The target is a CheW-like domain-containing protein from a Gammaproteobacteria bacterium.

Target sequence: MSDDQIKCIVLKVNDDALLMPNASVAEIVPIKNIINVANKPVWMLGYLDWRGNSVPLISFEAMGGVRMPSLATGTVKAAVLFSIGEDKNIPYVSILMQGAPSIVSVREEDIMASEVVNNHPAIEEKIEIDGTAYSIVNIERLEELVKEVLTH

Starting nanobody sequence: QVQLVETGGGLVQPGGSLRLSCAASGFIDNILYMGWARQVPGKGLEWVSYINYDGNAAYQDSVKGRFTISRDNAKSTVYLQMNSLKPEDTAVYYCATLYINAITRELQLSWGQGTQVTVSS

Co-folded model of the target and the binder:
């Protein structure tokens, strides 16, 4: 019998709950002093200053189409993610969040495939755990998409 | 704080046109996005269209080709030109802006009061 549970963080965005390993998230912070950049896709919101780093801030749901970055009124937060790619020029990426994050412990046997069609380039798979829907984030692919926008 | 004022709603026949306007005022340093969401009676709120600082826009599939979003940065105003209107477009349309507050320097989202659009014979 396997006792393999993975602690995952759930990041809420508009109409979705993003699932990733808890270790992937460096910090969840208020967003201040965003520096806009010109000539970028609608999902590239700009840069935030985080611990001396210029970190790209993106709208995850806007990468997948028409969905807006957030419906929350007032101050919004970012989840800063560790880079897992080989390009040291992009050590972090951040995602605009809606609502409070949560932690779930996930066992492989509790995961059920979702019938929802996945049209998002950085979602690995849509799943259900105990009837609750989640989207597993492909962090490598997310990083690649951001890198493509930031390089000349 | 920031105030958003929508205008341009009303009653129109199917196939008709309306132009919504939304002006933002208050302590705004920078506007990242302006956009429109709509509330169909008995249903949830859904995004219709949004436009970033550079004028790059996104549209819900059901309105592509019929609706056009634009902005006037000098007036801090966003417009939604709605053509070939259908009864399914009947909703309260809300303006929203994602902006940097000039006082707190924080990213904030604000909504307008909404404007009714009714498409009916």
């Amino acid at each position: 019998m396997s006792d393999d549970q993975i602690k995952c963080i759930v990041l809420k965005v508009n109409d979705d709950a993003l699932l990733m390993p808890n270790a992937s998230v460096a910090e969840i912070v208020p967003i201040k002093n965003i520096i806009n950049v010109a000539n970028k896709p609608v999902w590239m919101l700009g840069y935030l200053d985080w611990r001396g780093n210029s970190v790209p801030l993106i709208s995850f749901e806007a990468m997948g189409g028409v969905r807006m970055p957030s419906l929350a009124t007032g101050t919004v937060k970012a989840a800063v993610l560790f880079s897992i790619g080989e390009d040291k020029n992009i050590p972090y990426v951040s995602i605009l969040m809606q609502g409070a994050p949560s932690i779930v412990s996930v066992r492989e046997e509790d995961i059920m495939a979702s019938e929802v069609v996945n049209n998002h380039p950085a979602i690995e798979e849509k799943i259900e755990i105990d009837g609750t829907a989640y989207s597993i984030v492909n962090i490598e692919r997310l990083e690649e998409l951001v890198k493509e926008v930031l390089t000349h | 704080q920031v105030q958003l004022v929508e205008t341009g709603g009303g009653l129109v026949q199917p196939g008709g046109s309306l132009r919504l306007s939304c002006a933002a005022s208050g302590f705004i340093d920078n506007i990242l996005y302006m956009g429109w969401a709509r509330q169909v009676p008995g249903k949830g709120l859904e995004w219709v269209s949004y436009i970033n600082y550079d004028g790059n826009a996104a549209y819900q599939d059901s309105v592509k080709g019929r609706f056009t979003i634009s902005r006037d940065n000098a007036k801090s105003t966003v417009y939604l030109q709605m053509n070939s209107l259908k009864p399914e477009d009947t909703a309260v349309y809300y303006c929203a802006t994602l902006y940097i507050n000039a006082i707190t320097r924080e990213l904030q989202l604000s909504w307008g009061q909404g404007t009714q659009v009714t498409v009916s014979s």

All structures here are computed, so every binding outcome is a prediction rather than a measurement.

Problem: In the binder, CDR2 Asp54 touches target Ala38 and Asn39, CDR3 Glu106 salt-bridges target Lys32 and hydrogen-bonds Thr75, and CDR3 Leu109 meets target Leu71 and Gly74. Would you expect p.Asp54Phe, p.Glu106Arg and p.Leu109Glu to help engagement?

Solution: No, they are predicted to hinder it, and the starting design remains the incumbent. No reliable pose emerges, but arginine may repel target Lys32, and glutamate may suit a nonpolar patch poorly.

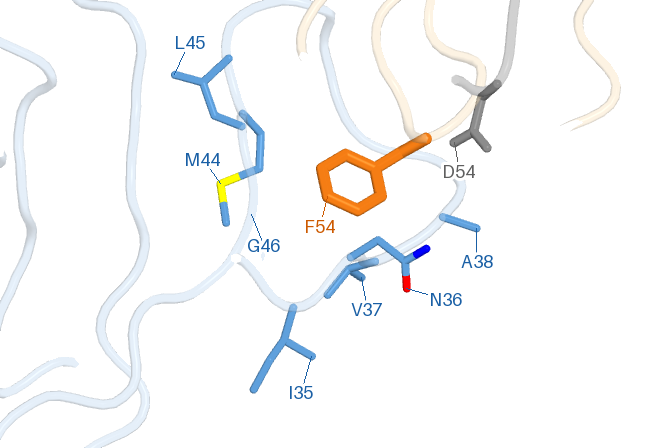
p.Asp54Phe near target Val37 and Ala38, with the old side chain gray, the new orange and target residues blue. Each close-up shows one of several predicted models, with close polar atoms joined by dashes; the text goes by what most predictions agree on, which may be fewer bonds.

Problem: CDR2 Tyr59 grazes target Val66, while CDR3 Arg105 hydrogen-bonds target Asn33. What's the binding verdict on p.Tyr59Asn with p.Arg105Tyr?

Solution: Indifferent: predicted binding hardly moves, and the incumbent stays. Asn59 remains marginal, Tyr105 only brushes the target, and binder Leu109 loses its backbone bond to target Gly74. The lost bonds appear dispensable here.

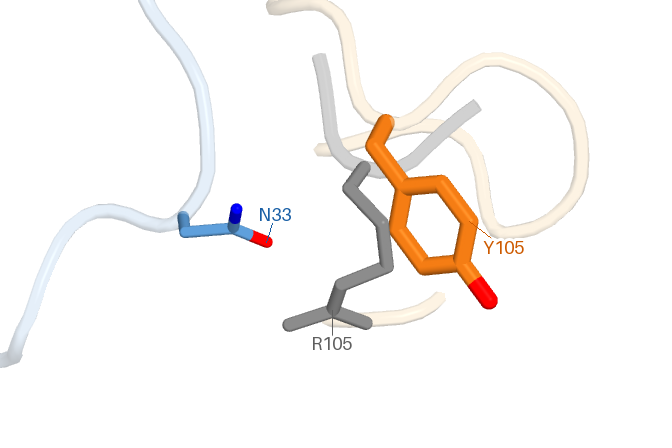
p.Arg105Tyr beside target Asn33.

Problem: CDR2 Ala57 skims target Val42, and binder Glu106 pairs with target Lys32. What do p.Ala57Ile and p.Glu106Trp do to the strength of the complex?

Solution: They are predicted to weaken it and are dropped. The binding geometry is uncertain, though a bulky indole may fit poorly between polar target residues Lys32 and Thr75.

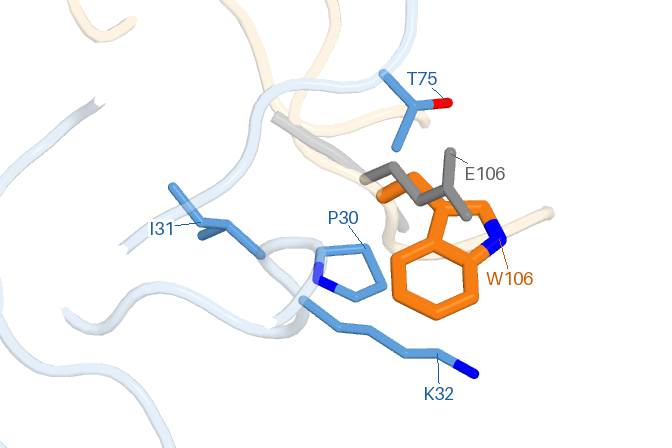
p.Glu106Trp near target Lys32 and Thr75.

Problem: CDR1 Leu32 rests on target Ile34. CDR3 Leu107 nestles among target Ile31, Ile34 and Val76, bonding backbone to backbone with Ile31. Should p.Leu32Ala and p.Leu107Pro help?

Solution: No, predicted binding is far weaker, without a dependable pose, and the incumbent stands. Proline lacks an amide hydrogen and could disrupt backbone pairing, while alanine offers less nonpolar surface.

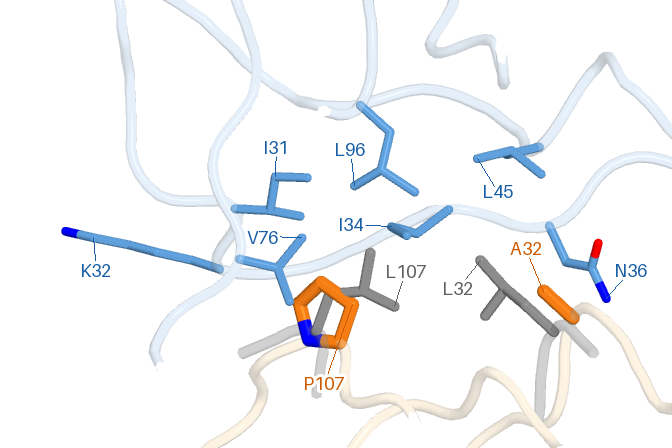
p.Leu107Pro and p.Leu32Ala around target Ile31, Ile34 and Val76.

Problem: CDR2 Ala58 has no consistent partner, while binder Leu109 lies against target Leu71 and bonds to Gly74. What's the verdict on p.Ala58Gln with p.Leu109Ile?

Solution: Favorable: modeled binding is stronger, and both carry forward. Gln58 reaches target Val42, while Ile109 keeps the backbone bond and contacts target Ser70, Ala72 and Val76. Binder Tyr33 and Leu98 also pick up target Pro69. Broader packing probably helps, though neither change is tested alone.

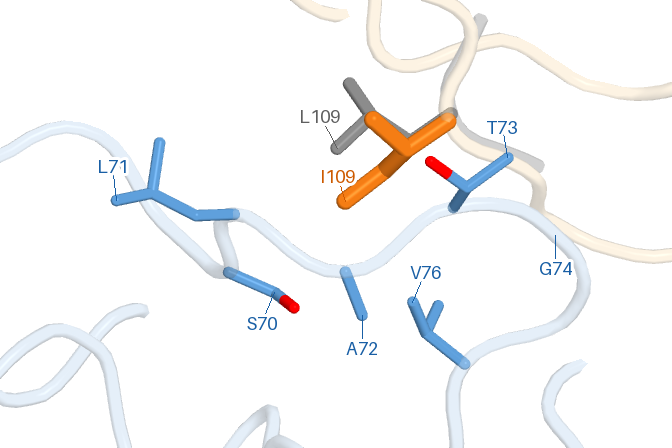
p.Leu109Ile among target Ser70, Leu71, Ala72 and Val76.

Problem: Binder Leu32 touches target Ile34, CDR2 Tyr53 grazes target Asn36, and binder Ile109 contacts target Ser70, Ala72 and Val76. What do p.Leu32Tyr, p.Tyr53Ile and p.Ile109Ala do to the complex?

Solution: They strengthen it in the model, making this variant the incumbent. Tyr32 spans target Ile34 and Leu45, Ile53 stays peripheral, and Ala109 sheds packing but retains its bond to target Gly74. Binder Asp54 gains a salt bridge to target Lys40. The ring's reach and the charge pairing may outweigh the losses.

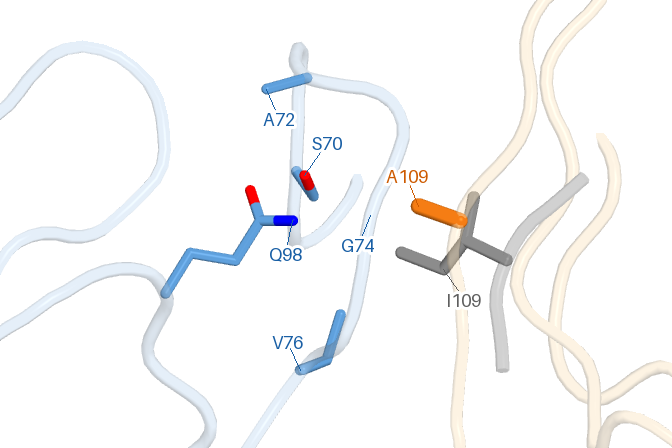
p.Ile109Ala near target Ala72, Gly74 and Val76.

Problem: Binder Gln58 leans on target Val42, and CDR3 Ala96 on target Met68. Would you expect p.Gln58Phe and p.Ala96Gly to help?

Solution: No, they should hinder engagement, and neither is kept. Phe58 still meets target Val42, but Gly96 loses contact and binder Tyr33 lets go of that valine. A larger ring or a looser loop base may shift the interface.

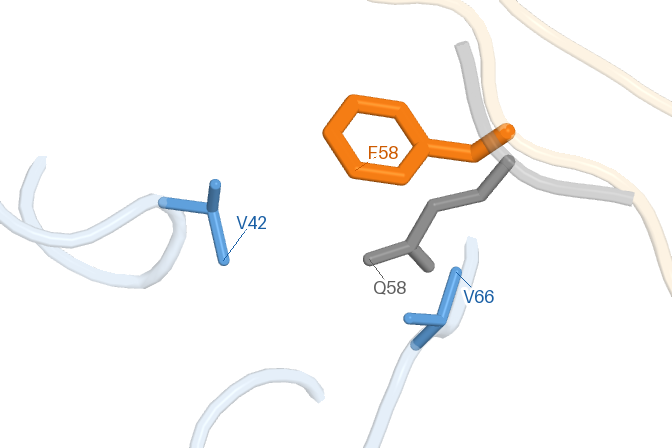
p.Gln58Phe near target Val42 and Val66, with the old binder overlaid on the new pose.

Problem: Binder Asp54 salt-bridges target Lys40. What's the binding verdict on p.Asp54Leu?

Solution: Unfavorable: computed binding weakens, so aspartate stays. Leu54 settles against target Val37 and Ala38, while binder Tyr32 loses target Leu45. This isolated change suggests that nonpolar contact cannot replace the charge pairing.

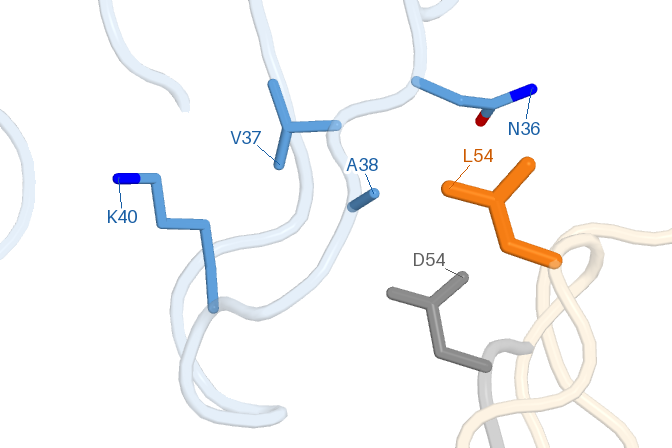
p.Asp54Leu beside target Val37, Ala38 and Lys40.

Problem: CDR3 Ile100 scarcely reaches target Ile31 and Lys32. What does p.Ile100Met do to the strength of the complex?

Solution: It is predicted to strengthen it and joins the incumbent. Met100 now lies against both residues, probably because its unbranched, flexible chain extends farther. Binder Glu106 trades its salt bridge for a hydrogen bond to target Thr75, and binder Arg105 bonds to the backbone of target Lys32.

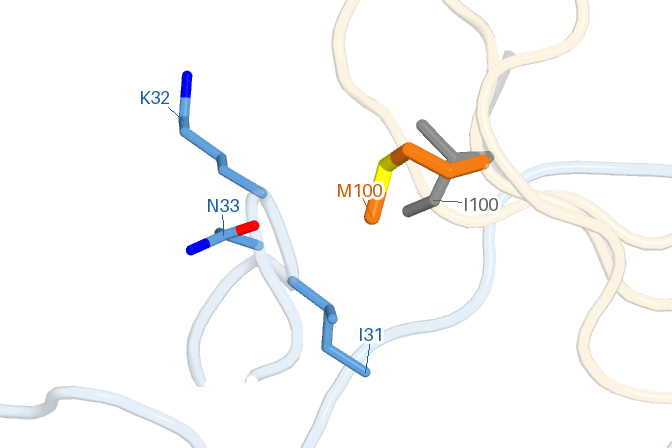
p.Ile100Met beside target Ile31 and Lys32.

Problem: CDR1 Gly35 skims target Met68, and binder Glu106 hydrogen-bonds target Thr75. Should p.Gly35Glu and p.Glu106Gln help engagement?

Solution: No, they are expected to hinder it severely and are discarded. Without a trustworthy pose, the cause is unclear. Glu35 may force charge into a tight nonpolar space, or position 106 may need its charge.

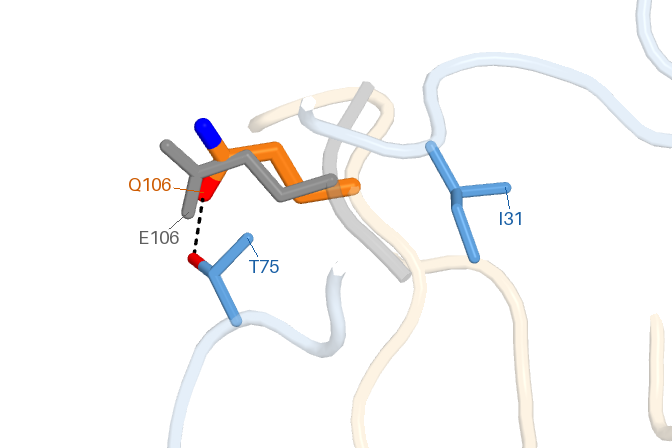
p.Glu106Gln near target Ile31 and Thr75.

Problem: CDR1 Tyr33 bonds to the backbone of target Val42 and contacts Val42, Leu45, Met68 and Pro69. CDR2 Asn52 and Asp54 meet target Val42 and Lys40, respectively. What's the verdict on p.Tyr33Leu, p.Asn52Met and p.Asp54Leu?

Solution: Very unfavorable: predicted binding is much weaker, and the incumbent holds. Leu33 keeps only target Met68 and Pro69. Met52 covers target Val42 and Leu45, and Leu54 finds nearby packing, but these apparently cannot repay the lost ring, hydrogen bond and salt bridge.

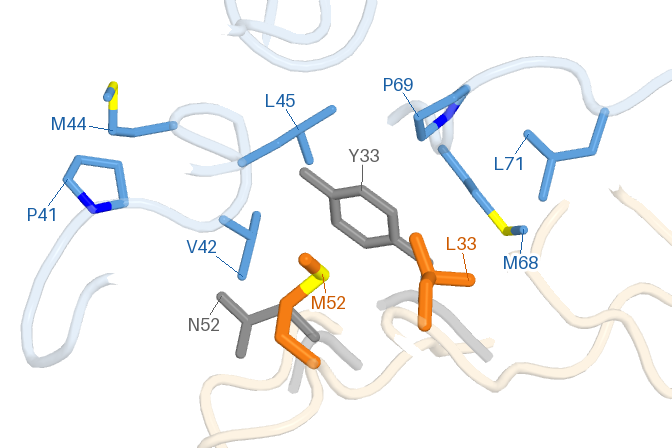
p.Tyr33Leu and p.Asn52Met around target Val42, Leu45 and Met68.

Problem: Binder Tyr33 bridges target Val42 and Met68, whereas CDR2 Ile53 just brushes target Asn36 and Lys40, and CDR2 Tyr59 grazes target Val66. What do p.Tyr33Val, p.Ile53Pro and p.Tyr59Val do to the complex?

Solution: They weaken it in the model and are set aside. Val33 retains only target Met68, while Pro53 and Val59 make no lasting contact. Losing tyrosine's reach and hydrogen bond at position 33 plausibly contributes.

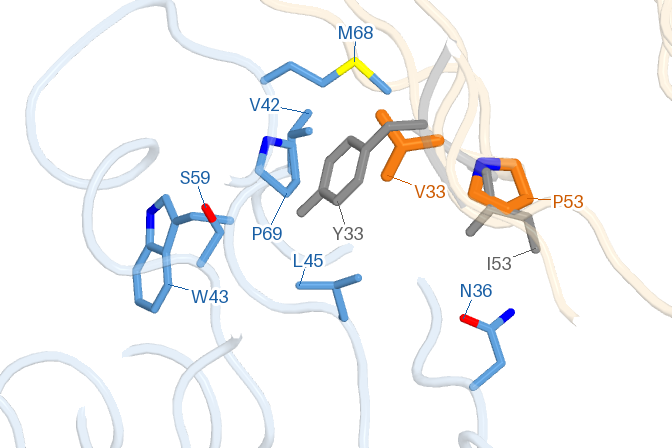
p.Tyr33Val and p.Ile53Pro near target Asn36, Val42 and Met68.

Problem: Binder Tyr32 covers target Ile34 and Leu45. In CDR3, Ala96 skims target Met68 and Leu98 rests on target Val76. Would you expect p.Tyr32Trp, p.Ala96Asp and p.Leu98Ala to help?

Solution: No, predicted engagement falls sharply, so none is kept. Trp32 adds target Leu57, but Asp96 finds no stable partner, Ala98 merely grazes target Leu71, and binder Tyr33 leaves target Val42 and Leu45. Redistributed bulk may displace that tyrosine, and an unpaired charge could add to the cost.

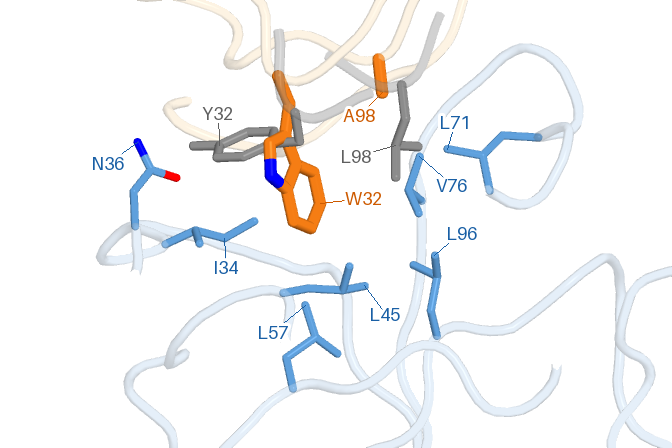
p.Tyr32Trp and p.Leu98Ala among target Ile34, Leu45, Leu57 and Val76.

Problem: Binder Tyr32, Leu98 and Leu107 together cover target Ile31, Ile34, Leu45 and Val76. What's the binding verdict on p.Tyr32Ser, p.Leu98Met and p.Leu107Ser?

Solution: Strongly unfavorable: computed binding is far weaker, and the incumbent remains. No convincing arrangement emerges, but small polar serines probably cover this hydrophobic surface poorly.

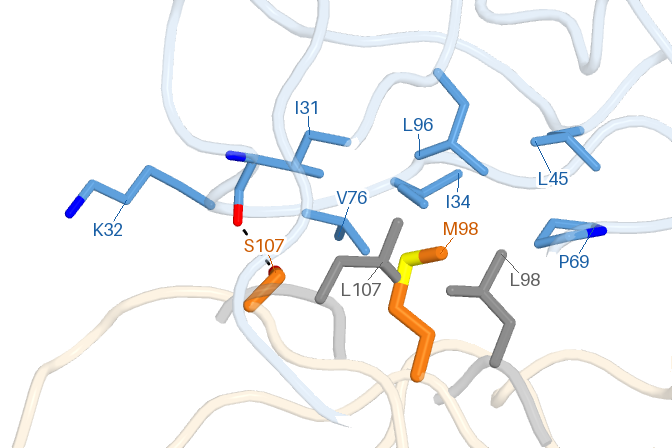
p.Leu107Ser and p.Leu98Met near target Ile31, Ile34 and Val76.

Problem: Binder Asn52 touches target Val42, while binder Ala109 meets target Leu71 and bonds to Gly74. What do p.Asn52Gln and p.Ala109Tyr do to the complex?

Solution: They are predicted to weaken it and are dropped. Gln52 gains hydrogen bonds around target Lys40 and Val42, and Tyr109 reaches target Val76 and Gln98. However, CDR3 loses its backbone bonds to target Gly74 and Ile31, suggesting that the bulky ring nudges the loop out of alignment.

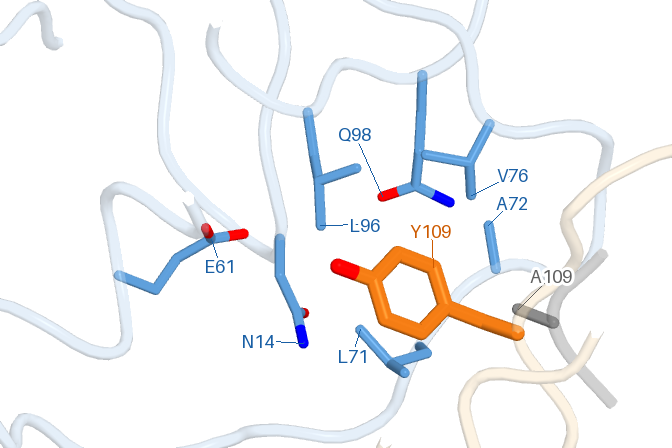
p.Ala109Tyr among target Leu71, Val76 and Gln98.

Problem: In CDR3, Thr97 brushes target Met68 and Gln108 lies against target Gly74. Should p.Thr97Met and p.Gln108Ser help?

Solution: No, modeled engagement seems unaffected, and the incumbent stays. Met97 still only brushes target Met68, and Ser108 lightly touches target Gly74 through Val76. Neither side chain appears to contribute much.

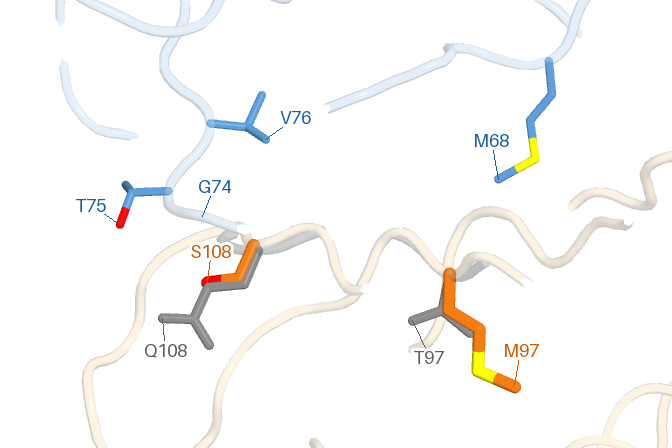
p.Gln108Ser and p.Thr97Met near target Met68, Gly74 and Thr75.

The best design, predicted to bind far better than the start and with a confidently modeled interface, carries p.Leu32Tyr, p.Tyr53Ile, p.Ala58Gln, p.Ile100Met and p.Leu109Ala.

Final sequence: QVQLVETGGGLVQPGGSLRLSCAASGFIDNIYYMGWARQVPGKGLEWVSYINIDGNAQYQDSVKGRFTISRDNAKSTVYLQMNSLKPEDTAVYYCATLYMNAITRELQASWGQGTQVTVSS

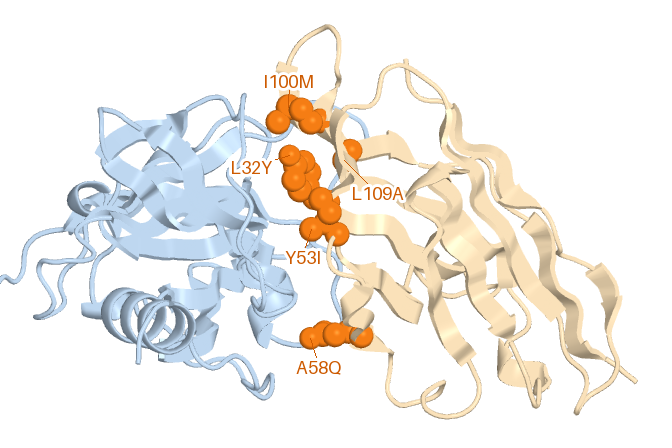
The final complex, with the target pale blue, the binder pale orange and changed side chains as orange spheres.

The predictions favor a binder that covers this target's hydrophobic patches while pairing with its exposed backbone. Binder Tyr32 suits target Ile34 and Leu45, while binder Tyr33, Trp47 and Tyr50 supply aromatic surface around target Val42 and Met68. In CDR3, they favor flexible, nonpolar Met100, leucines at 98 and 107, and a compact residue such as alanine at 109, with backbone bonds to target Ile31, Gly74 and Val76. Binder Asp54 complements target Lys40, and binder Glu106 seems worth keeping, though it is never changed alone.

Mostly through combined changes, the predictions argue against shrinking binder Tyr33, putting proline or serine at 107, adding acids at 35, 96 or 109, and pursuing extra contacts at the expense of the Asp54 salt bridge or CDR3's backbone alignment.